Engineer: The target is a DUF4440 domain-containing protein from Hyphomicrobiales, possibly just one domain of it: MILPRKFLASAGSRPIARRPHLAVMTAALFFAATFWPAGPARAAANDAEARAIFDKFIAAQNAHSANDVKAMLWNSPSTLLFARGIETRGRDAVADRFKAYYEGTWHLEPDMSKFHVAVISNEVMQVLVPIVFTRGLPGKPPQQNTFLISQTYVQDADGWHVASILPVANTELK

The starting nanobody, numbered sequentially along its chain, is: DVQLQESGGGLVQAGGSLRLSCAASGSFSDFLIIGWWRQAPGKEREFVARILDMVAIKLADSVKGRFTISIDSAENTLALQMNRLKPEDTAVYYCFAKDGSEYWGQGTQVTVSS

Co-folded model of the target and the binder:
């Protein structure tokens, strides 16, 4: 409103001069959009989170749990496993490739003393770590190789996911 | 460049056996995919068997139970044991390796007579 409609003066004259104290009400019933400040103090929390994601992924790999690995993968056609010039794209295809590995000997031992995190943004992190792979055919003696592994993590509405896995062939940390 | 050289092809009666071997100039453990493809006259090259990342074996449905793929890491030799051969197995058999590039052998002829 709120214009009061016209007042008719009544015949009674009562000159009451009382000034009502008008409270100014701030009617901001909904907040302005809250912006989370992007502070440099979040880098340590992001590093700890990247280590937790990586440890969980390695545990799922070593448990040979294709379902747990798939649940950690980014649900996108851009999800990538790219090793030695061979692309596997999409969450389902990447999970199926790891499931095939579980038919043989497949065990990963990362050197966490050389684990590196690059925080690219609040929604993207990259890790770099040497991993000893124990690999072998069913019933055959396994072989061990060390690969330098790069992984990229992306955050979406459902949390952090593994978006890419890039083993570097023939690279050993000496 | 990686060089692949097949051996062990030849003529065999139906129901017989043959063993193909492939030698490589580089270590087979350095490739993501190693295996065998074949090409029959007038047909496209088709998958026979492969090893993925020294861990996982896959065979074409047409050869399961008859063919065995194996690797001898000490001698760096990829093998295909072919049992209960049929005339339909007649083809040129190619050794294959892949790691950033594709490498093919020159092929070895397998002929299965009726």

All structures and binding outcomes here are computed, with no experiment behind them.

The first design is Leu32Trp + Asp99Tyr. In the binder's CDR1, Leu32 rests against the target's Ala83, Arg84 and Ile86, while Asp99 in CDR3 grazes Arg84. What is the predicted verdict?

Analyst: Strongly detrimental. No reliable bound arrangement emerges. Two large aromatics may crowd this patch, though neither can be blamed individually.

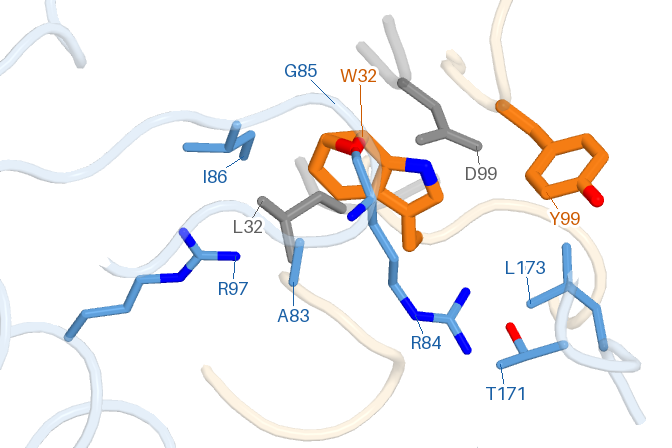
Leu32Trp + Asp99Tyr near target Ala83, Arg84 and Ile86, with old side chains gray, new ones orange and target residues blue. The close-ups each come from a single predicted structure, whose polar contacts are dashed; the text follows the consensus of the predictions, so the two can differ.

Engineer: Met54 in CDR2 forms a backbone-to-backbone hydrogen bond with target Leu137. What affinity change is expected for Met54Asn?

Analyst: A large decrease, with the binder's placement uncertain. Asparagine could make the same backbone bond, so that contact doesn't explain the loss.

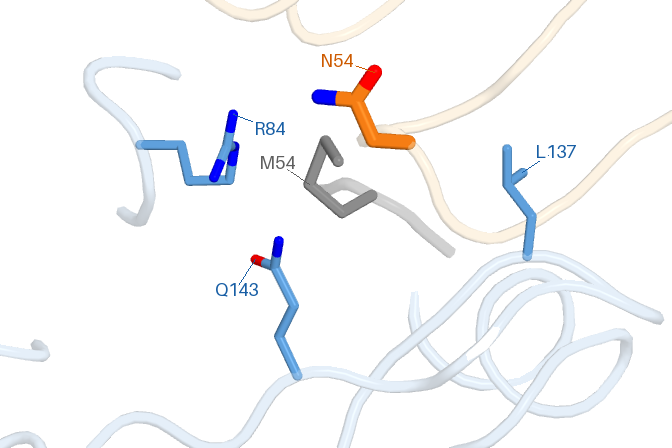
Met54Asn with target Arg84, Leu137 and Gln143.

Engineer: Leu32Ala + Leu52Lys alters that CDR1 leucine and one in CDR2 that lies against target Tyr101. Tighter or looser?

Analyst: Much looser, by prediction, with no dependable docking. Alanine offers less hydrophobic surface and lysine brings charge to an aromatic contact; either could hurt.

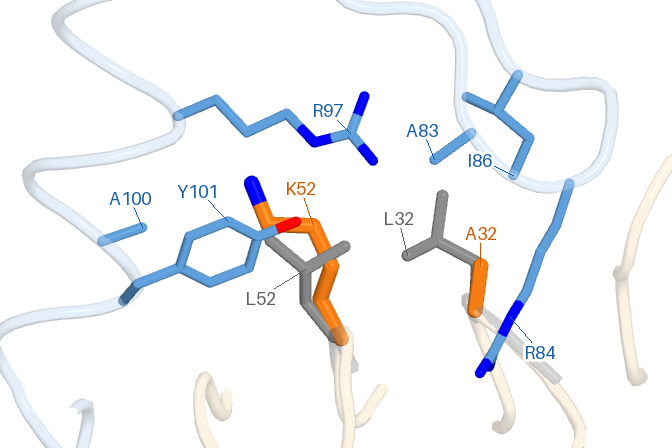
Leu32Ala + Leu52Lys laid onto the earlier design's pose, near target Arg84, Ile86 and Tyr101.

Engineer: Ser29 in CDR1 brushes target Arg84, Arg135 and Gln143, and Leu52 meets Tyr101. Is Ser29Asp + Leu52Phe predicted to strengthen or weaken binding?

Analyst: Predicted to weaken it. A negative charge near arginines and a ring beside tyrosine sound plausible, but the complex is too uncertain to show what fails.

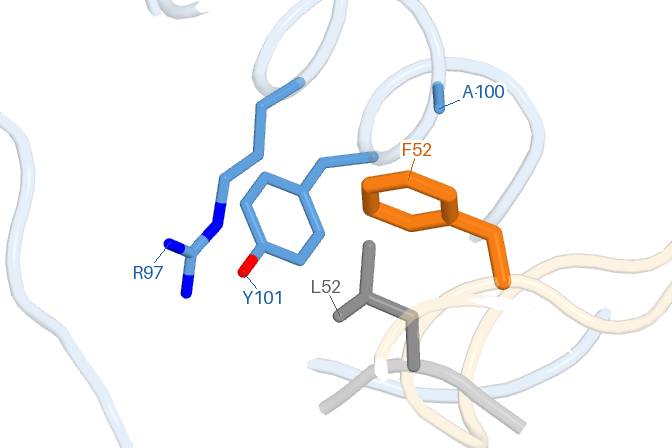
Leu52Phe with target Arg97, Ala100 and Tyr101.

Engineer: Is Leu32Gln alone deleterious, given the leucine's contacts with target Ala83, Arg84 and Ile86?

Analyst: Yes, severely so in the prediction, leaving no trustworthy binding mode. A polar amide probably replaces the leucine's hydrophobic contact poorly.

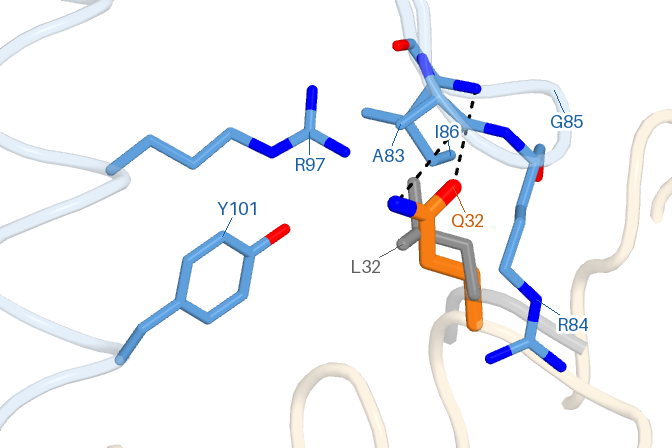
Leu32Gln with target Ala83, Arg84 and Ile86.

Engineer: Asp53 in CDR2 touches and hydrogen-bonds to target Tyr101, and forms a salt bridge with Arg135. Any penalty from Asp53Gln?

Analyst: Yes, a large predicted penalty, and the docking becomes unclear. Glutamine is longer and neutral, which suggests this arginine-rich site favors a short, negative side chain.

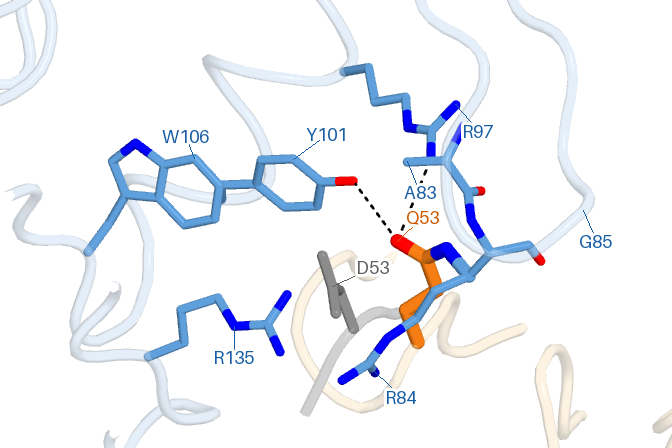
Asp53Gln with target Arg84, Arg97, Tyr101 and Arg135.

Engineer: In CDR1, Asp30 has a backbone hydrogen bond with target Arg84, and Leu32 covers Ala83, Arg84 and Ile86. Verdict on Asp30Trp + Leu32Asp?

Analyst: Predicted to be very detrimental, without a credible complex. Charge beside the target's Ile86 may be costly, but so may the added bulk.

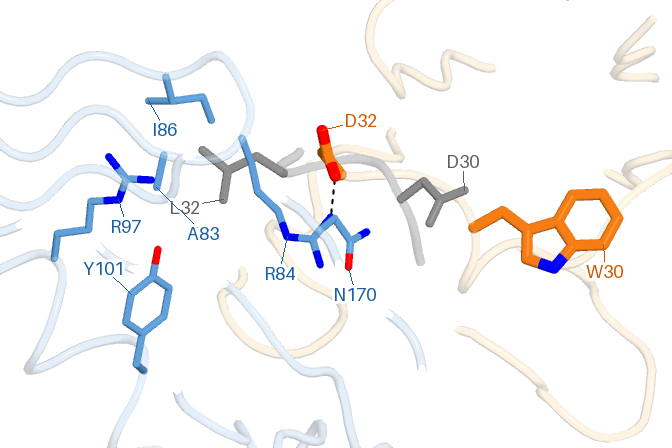
Asp30Trp + Leu32Asp with target Ala83, Arg84 and Ile86.

Engineer: Ser29 has only glancing contacts, while Gly100 in CDR3 bonds backbone to backbone with target Arg84. How is affinity expected to change with Ser29Phe + Gly100Lys?

Analyst: It falls sharply, and the binder has no clear placement. Lysine could restrict the loop or repel the target's arginine, but the two substitutions can't be separated.

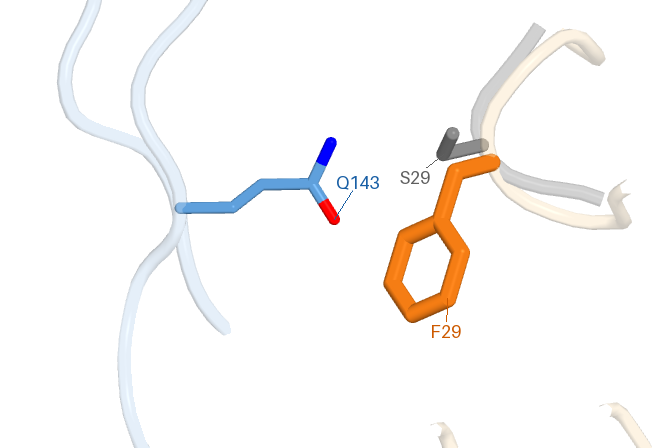
Ser29Phe with target Gln143.

Engineer: In CDR2, Val55 nestles among target Tyr101, Gly104, Trp106 and Arg135, and Ile57 leans on Leu137. Tighter or looser after Val55Leu + Ile57Phe?

Analyst: Far looser as modelled, with no convincing fit. Both stay hydrophobic but grow, so space may be limiting. The starting sequence remains the baseline.

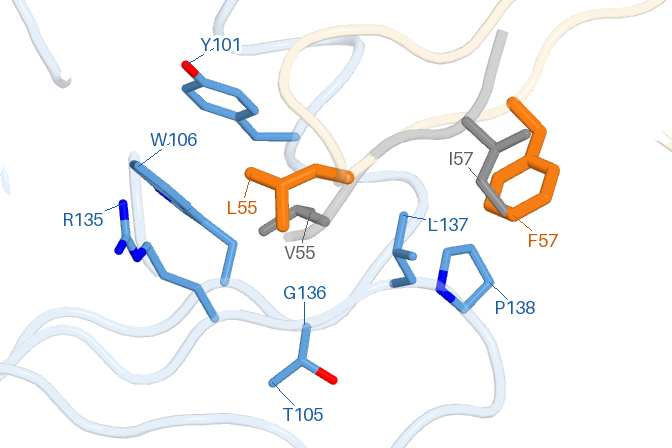
Val55Leu + Ile57Phe with target Tyr101, Trp106, Arg135 and Leu137.

Engineer: Ser29 skims target Arg84, Arg135 and Gln143, and Asp99 skims Arg84. Does Ser29Trp + Asp99Ser strengthen or weaken predicted binding?

Analyst: It strengthens it greatly, and this becomes the baseline. Trp29 lies against target Arg135 and Gln143, and Ser99 hydrogen-bonds to the backbone of Arg84, although binder Asp30 loses its bond there. The broad indole and the small hydroxyl may both contribute.

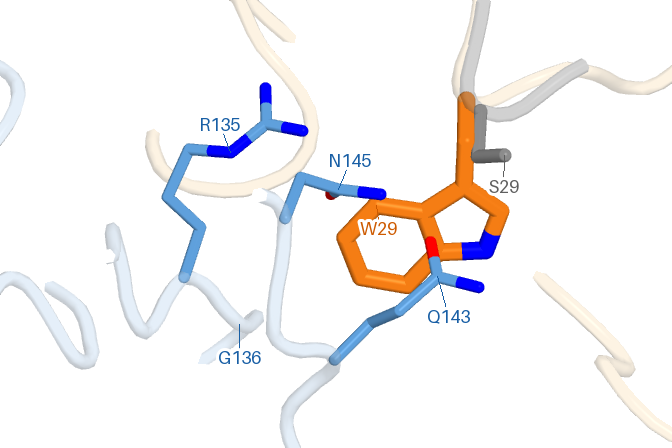
Ser29Trp with target Arg135, Gly136 and Gln143.

Engineer: In this baseline, Leu32 contacts target Arg84, Ile86 and Arg97. Is Leu32Gly deleterious?

Analyst: No, it is predicted to be advantageous, and it carries forward. Gly32 bonds backbone to backbone with target Arg84, and binder Gly100 moves its backbone bond from Arg84 to Gly85. Binder Asp53 switches its salt bridge from Arg135 to Arg97 and gains a backbone hydrogen bond with Arg135.

Glycine may allow a close approach that repays the lost leucine contact, as other replacements perhaps could not. Those were made on the starting sequence, though, and mostly in pairs.

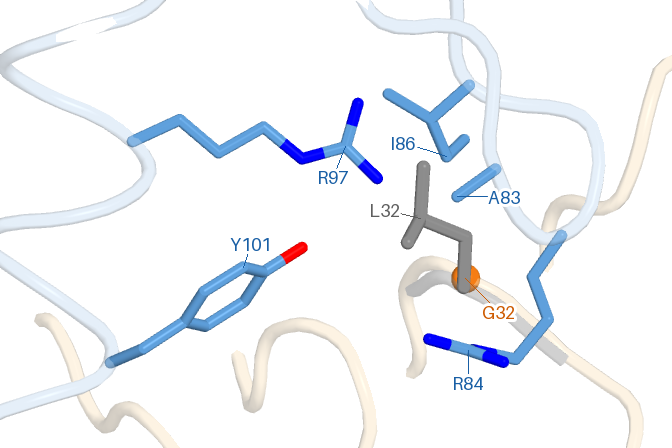
Leu32Gly with target Arg84, Ile86 and Arg97.

Engineer: Leu52 sits against target Tyr101, and Ser99 bonds to the backbone of Arg84. Any penalty from Leu52Glu + Ser99Arg?

Analyst: Yes, a predicted penalty, so the baseline stands. Glu52 makes no lasting contact, and Arg99 only brushes target Arg84 and Gly85. Binder Asp53 loses its hydrogen bonds with Tyr101 and Arg135, and Val55 leaves Gly104. A new salt bridge from binder Lys58 to target Glu103 apparently can't compensate.

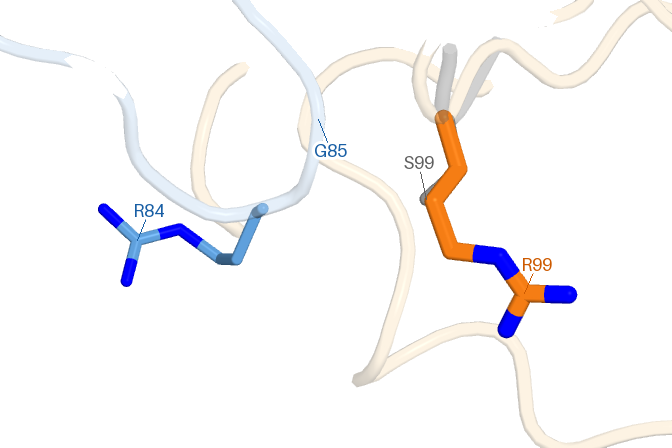
Ser99Arg with target Arg84 and Gly85.

Engineer: In CDR1, Asp30 now only grazes target Arg84, and Ile33 rests on Ile86. Verdict on Asp30His + Ile33Phe?

Analyst: Strongly detrimental in the prediction. Both new residues keep those contacts, but binder Trp29 no longer lies against target Arg135. The larger side chains may shift the loop.

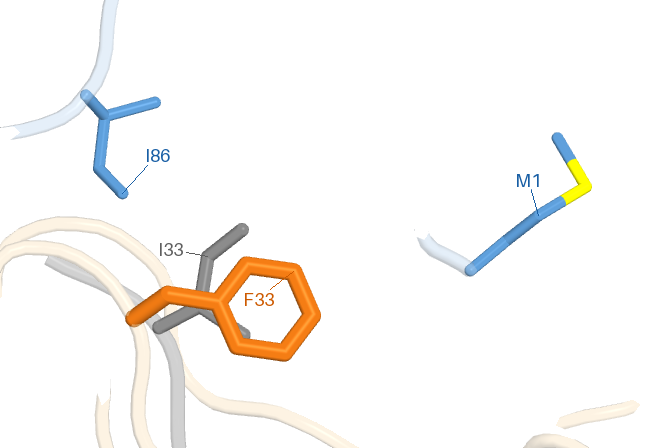
Ile33Phe with target Met1 and Ile86.

Engineer: Asp53 now has salt bridges with target Arg84 and Arg97, plus hydrogen bonds with Tyr101 and Arg135. Val55 sits among Tyr101, Gly104, Trp106 and Arg135. What affinity change is expected for Asp53Ala + Val55Tyr?

Analyst: A large decrease, with no reliable complex. Losing the charge may hurt, as with glutamine, and tyrosine may overfill the valine's niche.

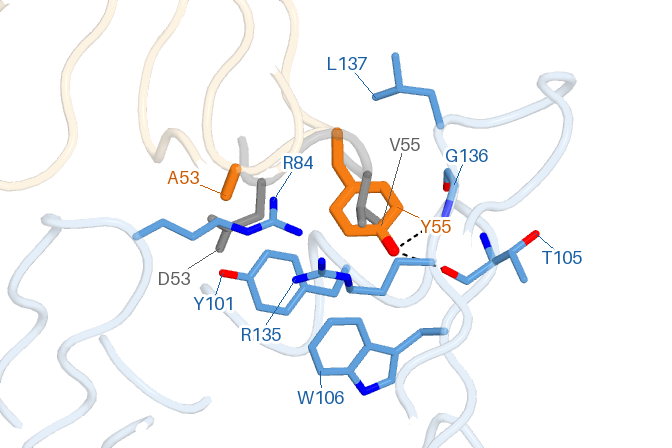
Asp53Ala + Val55Tyr with target Arg84, Tyr101, Trp106 and Arg135.

Engineer: Phe31 in CDR1 lightly touches target Arg84, and Ser99 bonds to that residue's backbone. Tighter or looser after Phe31Leu + Ser99Thr?

Analyst: Tighter, by prediction, and both are kept. Leu31 still only brushes Arg84, Thr99 preserves the hydrogen bond, and binder Trp29 gains a backbone hydrogen bond with target Arg135. CDR1 may settle better, though neither substitution can take sole credit.

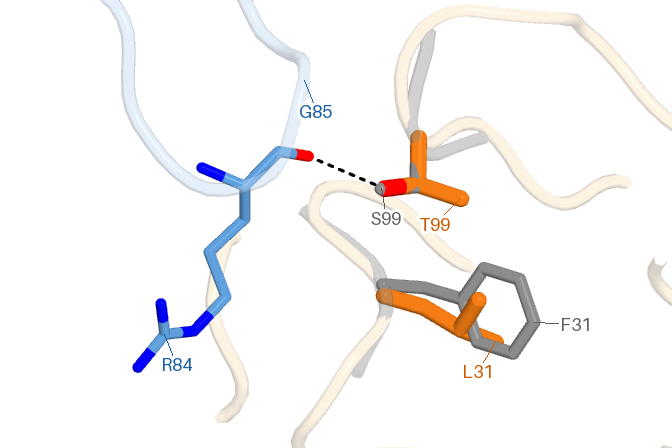
Phe31Leu + Ser99Thr with target Arg84 and Gly85.

Engineer: Which design is best overall?

Analyst: That last one, carrying Ser29Trp + Phe31Leu + Leu32Gly + Asp99Thr. Its interface is confidently modelled, and its predicted binding is far better than at the start. Its sequence is: DVQLQESGGGLVQAGGSLRLSCAASGSFWDLGIIGWWRQAPGKEREFVARILDMVAIKLADSVKGRFTISIDSAENTLALQMNRLKPEDTAVYYCFAKTGSEYWGQGTQVTVSS

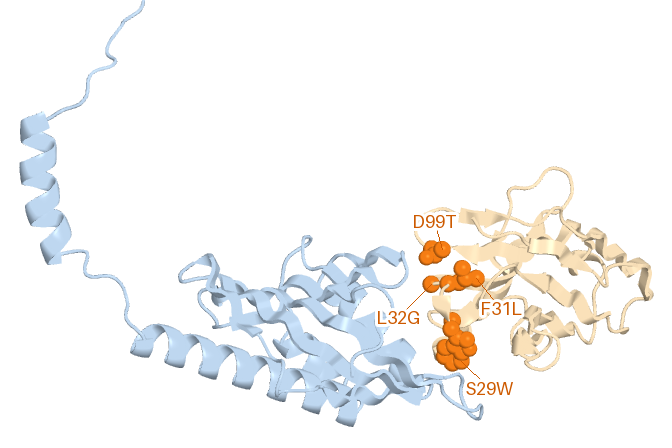
The whole final complex, with the target pale blue, the binder pale orange and side chains that differ from the start as orange spheres.

Engineer: What does this target want from a binder?

Analyst: The predictions favor a close fit along the target's Arg84 and Gly85, with hydrogen bonds from binder Gly32, Gly100 and a small hydroxyl residue at 99. They also favor a broad aromatic, binder Trp29, against target Arg135, Gly136 and Gln143.

In CDR2, they favor a short acid, Asp53, engaging target Arg97 and Tyr101, and keeping Met54, whose backbone pairs with Leu137. Aliphatic binder residues supply much of the rest: Ile33 on target Ile86, Leu52 on Tyr101, Val55 beside Trp106, and Ile51 and Ile57 on Leu137.

Avoid neutralizing binder position 53, asparagine at 54 and glutamine at 32. Charge at 52 and extra bulk at 33, 55, 57 or 100 also look unfavorable, though that evidence comes only from paired substitutions.